Client: Which surface of the target, a probable nicotinate-nucleotide adenylyltransferase, does this 64-residue minibinder cover?

The target sequence: MNDLIGEGSGVGFSASSADKPSSALSTEALRLPTAGRGQAIGLFGGSFNPPHEGHLLVAETARKRLKLDAVWWLVTPGNPLKDHGALRPLPERLAAVRELAKARHHRPTALEAAWRIRYTADTIRLLVARRPDLAFVWIMGADSLTSFHRWQDWRAIADAVPIAIVDRPGATLGALHAKAAQALGAYRLPERDAASLPRRSPPAWVFLHGPRRAISSTALRGG

The starting binder: MEFEEFLEFMKKRGVTDLTEKQRKLVEYWFNIFKKLPTDYDPVSDKSLLAFLRFIRKKLKKLSQ

The predicted pose of the binder on its target:
């Protein structure tokens, strides 16, 4: 990239052929996963460092309750300025997602690394523009909702795709008081209507109560 | 579709006379947009119009 992008936190341009996510990544990991016309697709972003059963439970809860055809796991490349040695290499994290989420409807991808996209809003808007035939839903855990209003262009995300919030241990009650939840309150669906979410015009969101899991990436890394 | 064809698509819809910096920004995002899987890819006019709306917002932000 020519580093003409100046949006976001005000950091300088990023142009680095030396930081390419790696020739170790497969061609398939660097492409958009395949999908048939009209399918409903969940988008589940994270570092997955490592991925764990809690992540799988979130993805499976959303897939089943929303009747999604697939979940695309958007594995973030990480930020070298923030992740000084704590973040495992991207190929290892992708392989770990494949090992954890073996069903074919779970599809990990390093799309953001291949395309050097920094902000989730840009990724989502480009996906919607490229595949307007698909019904995309953004999936996140309830604890992510508490800080969602701080994401770059978070309102553009809410205007682009429906959002599914899946309950996580320690975050349920605080999540519903989040600034983003209050700002989008008029667009919240009853949980009994969750299966309709992927085809709703944004903004639209649902909160899904699911089983609680206490396993975290930090505990697994520490072993 | 090639980048020059997209520039003509933009011109027909009122987006013309890009500076060199603007052209590089458009080309950068066009190459990202183009890299989607080919198995489901005739890029429809609906897709191109949605992408153009994305580009207009990026160009506006660049000029501020």
């Amino acid at each position: 990239m020519n580093d003409l992008i100046g949006e976001g936190s005000g950091v300088g341009f990023s142009a680095s052929s030396a930081d390419k996510p790696s020739s170790a990544l497969s061609t398939e990991a660097l492409r958009l996963p395949t999908a048939g016309r009209g399918q409903a697709i969940g988008l589940f972003g994270g570092s997955f460092n490592p991925p764990h059963e809690g992540h799988l439970l979130v993805a499976e809860t959303a897939r089943k309750r929303l009747k999604l055809d697939a979940v695309w796991w958007l594995v973030t490349p990480g930020n070298p300025l923030k992740d000084h040695g704590a973040l495992r290499p991207l190929p290892e994290r992708l392989a770990a997602v494949r090992e954890l989420a073996k069903a074919r409807h779970h599809r990990p991808t390093a799309l953001e690394a291949a395309w050097r996209i920094r902000y989730t809003a840009d990724t989502i808007r480009l996906l919607v523009a490229r595949r307007p035939d698909l019904a995309f839903v953004w999936i996140m855990g309830a604890d992510s909702l508490t800080s969602f209003h701080r994401w770059q262009d978070w309102r553009a995300i809410a205007d682009a795709v429906p959002i599914a919030i899946v309950d996580r241990p320690g975050a349920t009650l605080g999540a519903l008081h989040a600034k983003a939840a209050q700002a989008l309150g008029a667009y919240r669906l009853p949980e009994r209507d969750a299966a309709s979410l992927p085809r709703r015009s944004p903004p639209a969101w649902v909160f899904l109560h699911g089983p609680r899991r206490a396993i975290s990436s930090t505990a697994l890394r520490g072993g | 579709m090639e980048f020059e064809e997209f520039l003509e698509f933009m011109k027909k819809r009122g987006v013309t006379d890009l500076t060199e910096k603007q052209r590089k920004l458009v080309e950068y995002w066009f190459n990202i947009f183009k890299k989607l899987p080919t198995d489901y890819d005739p890029v429809s006019d609906k897709s191109l119009l949605a992408f153009l709306r994305f580009i207009r917002k990026k160009l506006k932000k660049l000029s501020q």

Consultant: Mainly a helix bearing D122, R125, L126, A129 and R130, along with nearby W115, I117 and P132. The binder meets it with its second and third helices. Residues numbered above 64 are always the target's; lower numbers are the binder's unless I say otherwise. All structures and outcomes here are model predictions, untested by experiment.

Client: Each trial starts from the best design so far, the parent. What does K35->R do?

Consultant: It is predicted to be neutral, so the parent stays. K35, on helix 2, has no stable partner. Arginine reaches the ring of W115, but that added contact brings no evident gain.

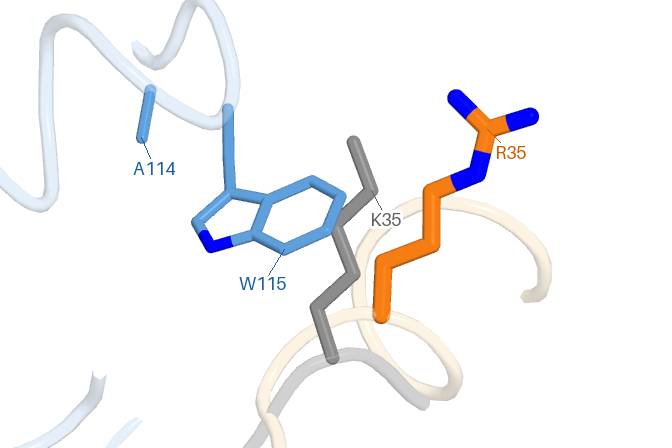
K35->R near target A114 and W115, with the old side chain gray, the new one orange and target residues blue. In every panel, a dashed line is a polar contact in that particular model; a bond that most other predictions lack is treated as absent in the text.

Client: What about K21->L + Y28->V?

Consultant: The pair is computed to be strongly unfavorable and is dropped. Both sit on helix 2, where Y28 hydrogen-bonds to the R116 backbone and K21 makes no lasting contact. The mutant has no reliably predicted placement on the target. Losing the tyrosine is a plausible cause, though neither mutation is tested alone.

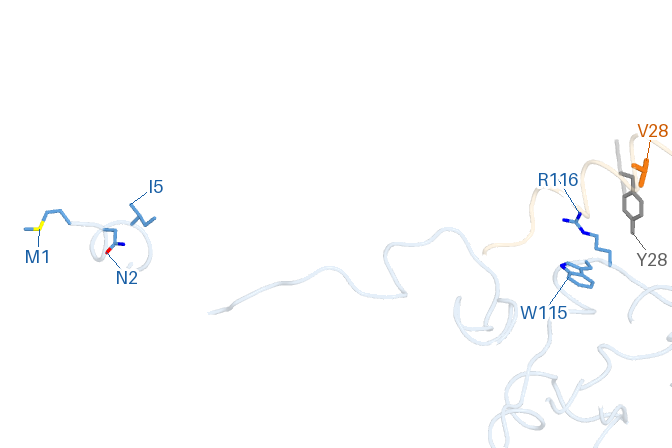
Y28->V, with target residues including W115 and R116.

Client: And K57->D, on helix 3?

Consultant: It outperforms the parent in silico and replaces it. K57 holds a positive charge close to R125, whereas aspartate rests against that arginine and forms a salt bridge. Turning repulsion into attraction probably explains the gain.

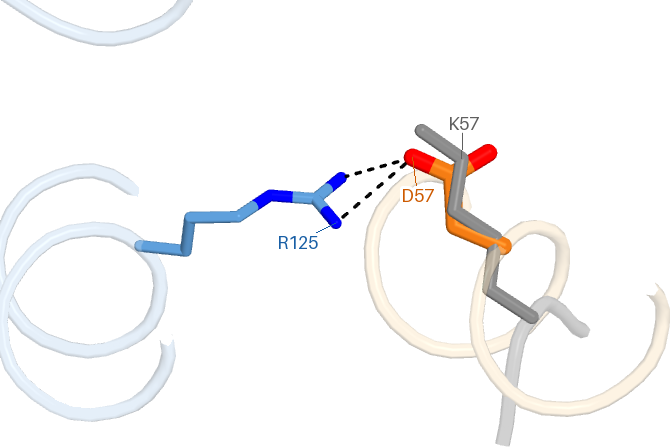
K57->D beside target R125.

Client: How does K34->V + S47->A fare?

Consultant: The predicted effect is negative, so neither is kept. S47, on helix 3, hydrogen-bonds to the A129 backbone and lies against P132; alanine lacks the hydroxyl and only grazes A129. On helix 2, position 34 loses a faint contact with R130, and L36 loses its backbone hydrogen bond to that residue. I suspect the serine, but this trial cannot separate the two.

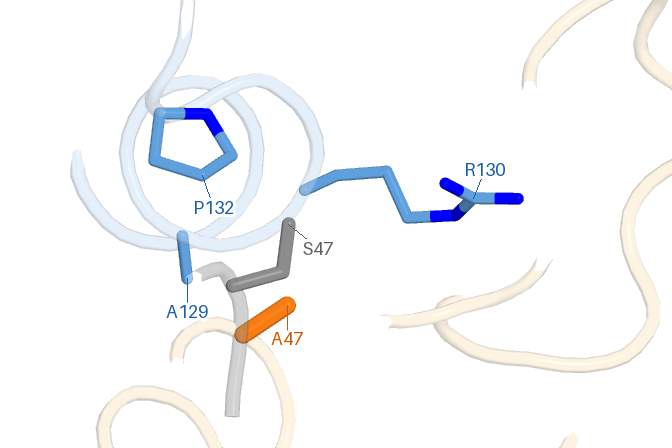
S47->A near target A129, R130 and P132.

Client: What happens with V43->I, in the loop between those helices?

Consultant: It performs about like the parent in silico and is not adopted. The larger isoleucine makes fuller contact with R130, which valine only brushes, but the L36 backbone bond to R130 disappears. The changes may offset each other.

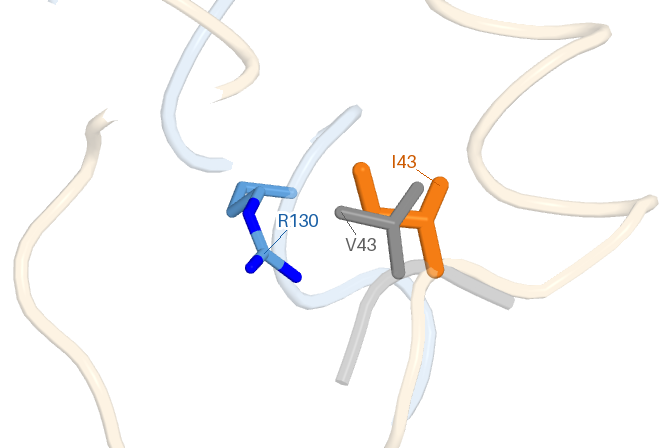
V43->I beside target R130.

Client: And W29->L?

Consultant: That mutation is predicted to be deleterious, so tryptophan stays. From helix 2, its broad ring lies against D122 and L126, while leucine holds no steady contact. Y28 gains a hydrogen bond to the W115 backbone, apparently too little to replace the lost surface.

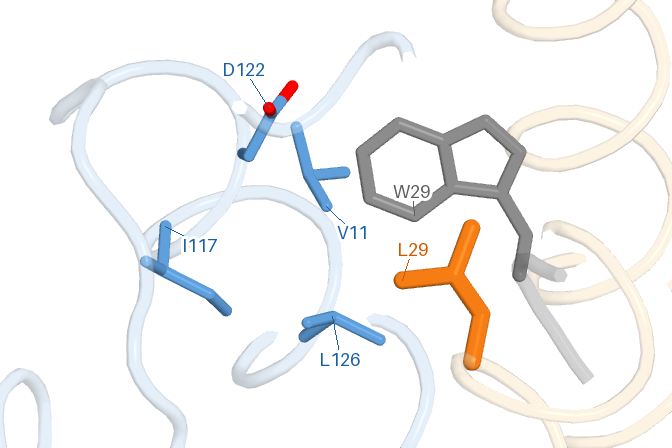
W29->L among target V11, I117, D122 and L126.

Client: What does S47->I do?

Consultant: The predicted effect is strongly negative, and the parent stands. Isoleucine keeps the contact with P132, but its side chain cannot hydrogen-bond to the A129 backbone. This single mutation suggests that the hydroxyl matters, and the branched bulk may also fit poorly.

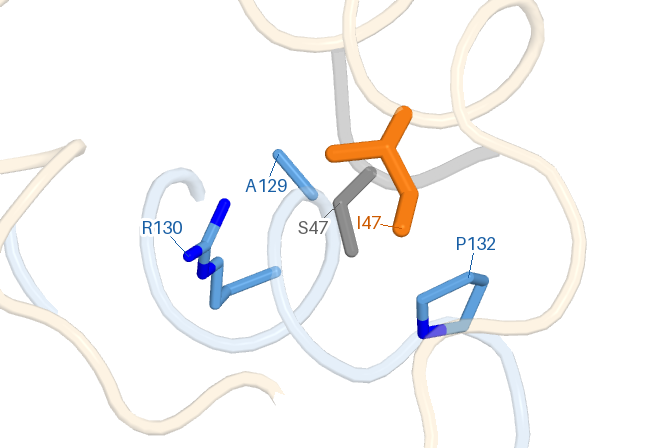
S47->I near target A129, R130 and P132.

Client: How about P37->G + T38->G?

Consultant: The pair is computed to be favorable and gives the new parent. Where helix 2 runs into the loop, P37 lightly touches target R31 and L32, and T38 grazes target L32 and R130. Afterwards G37 just brushes R130 and G38 has no stable partner. However, the backbones of F33, D41 and P42 gain hydrogen bonds to R130, while that of L36 loses its own. Glycine's flexibility may let the loop settle around the arginine.

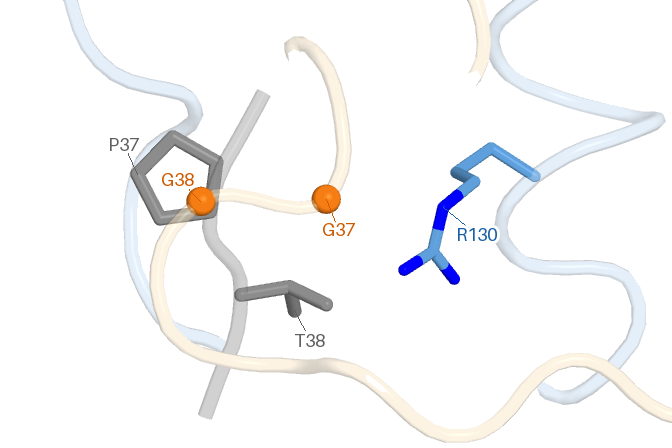
P37->G + T38->G near target R130, with the old binder laid onto the new pose.

Client: What comes of A50->M + F54->G?

Consultant: It underperforms severely in silico and is discarded. On helix 3, A50 sits against A129, and F54 covers D122, R125 and L126. The mutant cannot be placed with confidence. Glycine removes a large hydrophobic ring and tends to destabilize helices, a likely explanation, although methionine may contribute.

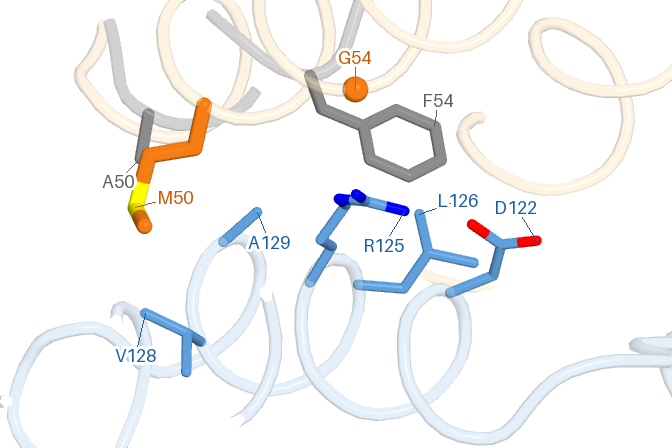
A50->M + F54->G facing target D122, R125, L126, V128 and A129.

Client: And P42->L + S47->E?

Consultant: This is predicted to be highly deleterious, so the parent remains. Glutamate keeps the P132 contact and forms a salt bridge with R130, but gives up the bond to the A129 backbone. Loop positions 41 and 42 also lose their backbone bonds to R130. A new charge pair seems insufficient to repay those losses, though the blame cannot be divided between the mutations.

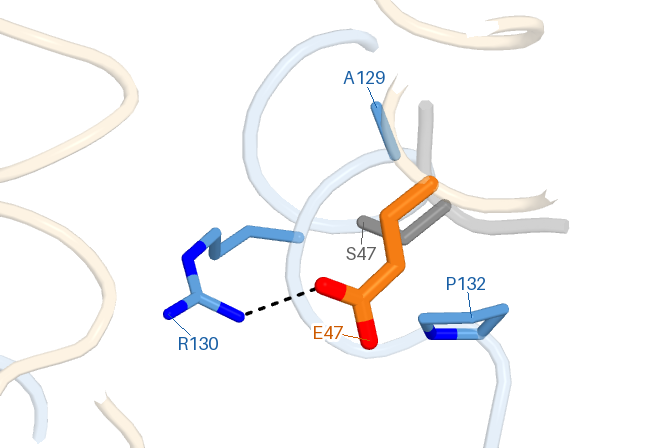
S47->E near target A129, R130 and P132.

Client: What about Y28->R + K35->G + A50->K?

Consultant: The predicted effect is positive, and all three carry forward. Y28 by now only skims W115 and R116, whereas arginine lies against A18 and D19 in a target loop. Lysine's long chain extends position 50 from A129 to V128 and P132 as well. Position 35 trades its contact with W115 for light touches there and on target L30 and R31. Meanwhile, W29 gains contact with I117, and L36 leaves L126 and forms a backbone-to-backbone hydrogen bond with target L32. Broader coverage may be the benefit, but no single mutation can take the credit.

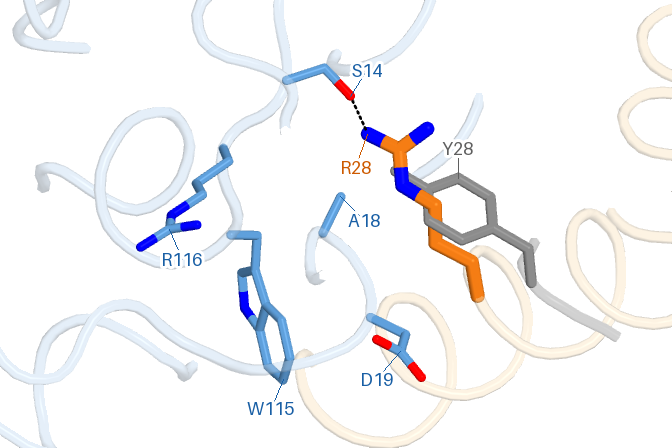
Y28->R with target S14, A18, D19, W115 and R116.

Client: How does L36->E + K46->T do?

Consultant: It is computed to be very unfavorable and is set aside. Glutamate forms a salt bridge with target R31, but loses leucine's backbone bond to target L32 and its hydrophobic contacts with target L32 and L111. R28 also leaves target A18. On helix 3, position 46 touches P132 either way, so the leucine looks like the costlier loss.

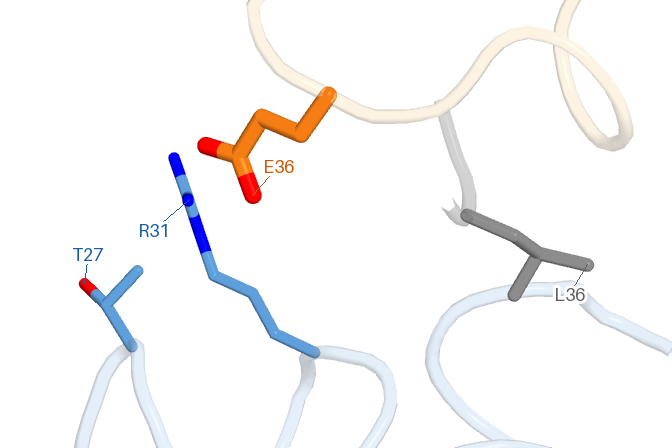
L36->E near target T27 and R31, with the old binder laid onto the new pose.

Client: And F33->I + Y40->Q + R53->P?

Consultant: The trio underperforms by a wide margin in silico and is rejected. F33, on helix 2, contacts A129 and R130 and bonds to R130 through its backbone; isoleucine meets L126 instead. Q40, in the loop, gains a faint touch on target R31, and position 53 grazes R125 as before. The binder shifts: L36 trades its bond with target L32 for contacts with W115, L126 and R130, W29 loses L126, and R28 loses target A18. Either the missing ring or a proline distorting helix 3 could be responsible.

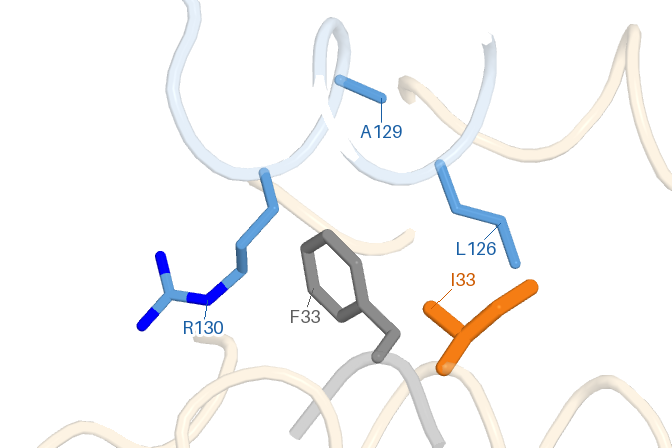
F33->I near target L126, A129 and R130.

Client: What does K46->E do?

Consultant: The predicted effect is negligible, and the parent is retained. Both side chains rest against P132, which suggests that charge matters little here.

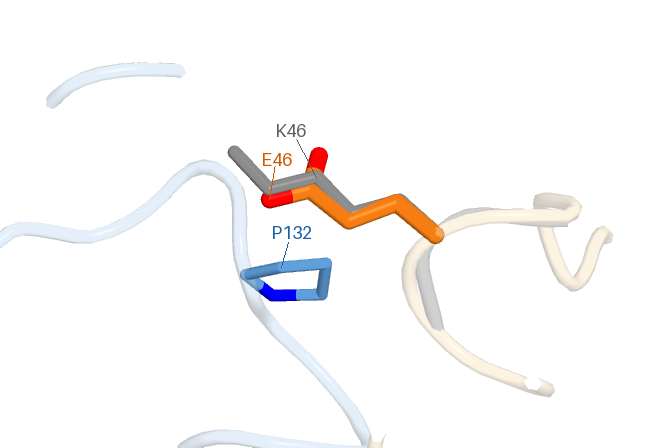
K46->E beside target P132.

Client: And V43->I on the current parent?

Consultant: It is again predicted to be neutral, so valine stays. Isoleucine turns a glancing contact with R130 into a fuller one, and the contacts do not explain why that brings no gain.

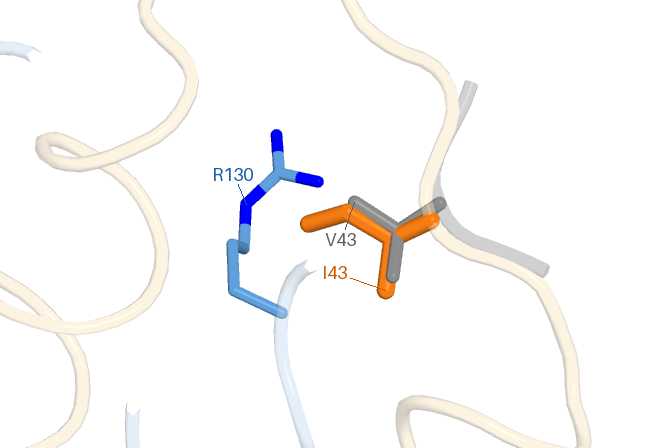
V43->I next to target R130.

Client: Which design is best overall?

Consultant: The one carrying Y28->R + K35->G + P37->G + T38->G + A50->K + K57->D. It far outperforms the start in silico, with a confidently predicted interface.

Its sequence: MEFEEFLEFMKKRGVTDLTEKQRKLVERWFNIFKGLGGDYDPVSDKSLLKFLRFIRDKLKKLSQ

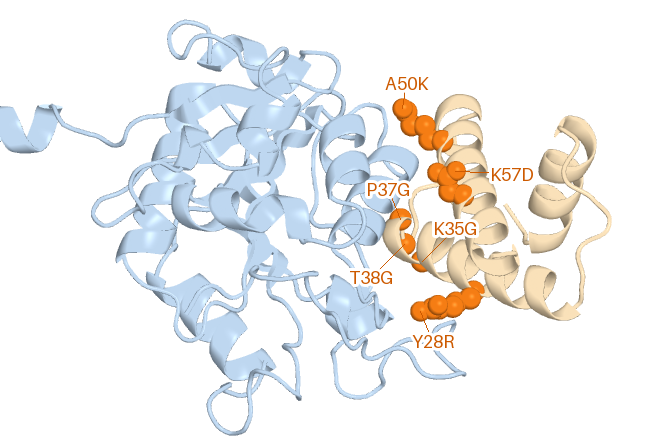
The whole final complex, with the target pale blue, the binder pale orange and side chains that differ from the start as orange spheres.

Client: So what does this target want from a binder?

Consultant: The predictions favor a hydrophobic center: aromatic W29, F51 and F54 around L126, F33 against A129 and R130, I32 on W115 and I117, and L36 on target L32 and L111. Beside it, they favor a small serine at 47 bonding to the A129 backbone, and flexible glycines at 37 and 38, taken together.

Around the edge, the modelled interface pairs opposite charges: D57 with R125, K58 with D122, and K61 with D153. Long side chains at R28 and K50 are favored as a set with G35, while positions 43 and 46 tolerate the single mutations tried.

The predictions argue against a positive charge at 57, leucine in place of W29, or giving up the hydroxyl at 47. Combined mutations also caution against removing the rings at 33 and 54, putting glycine or proline inside helix 3, and gaining a salt bridge at the cost of hydrophobic contacts or backbone hydrogen bonds.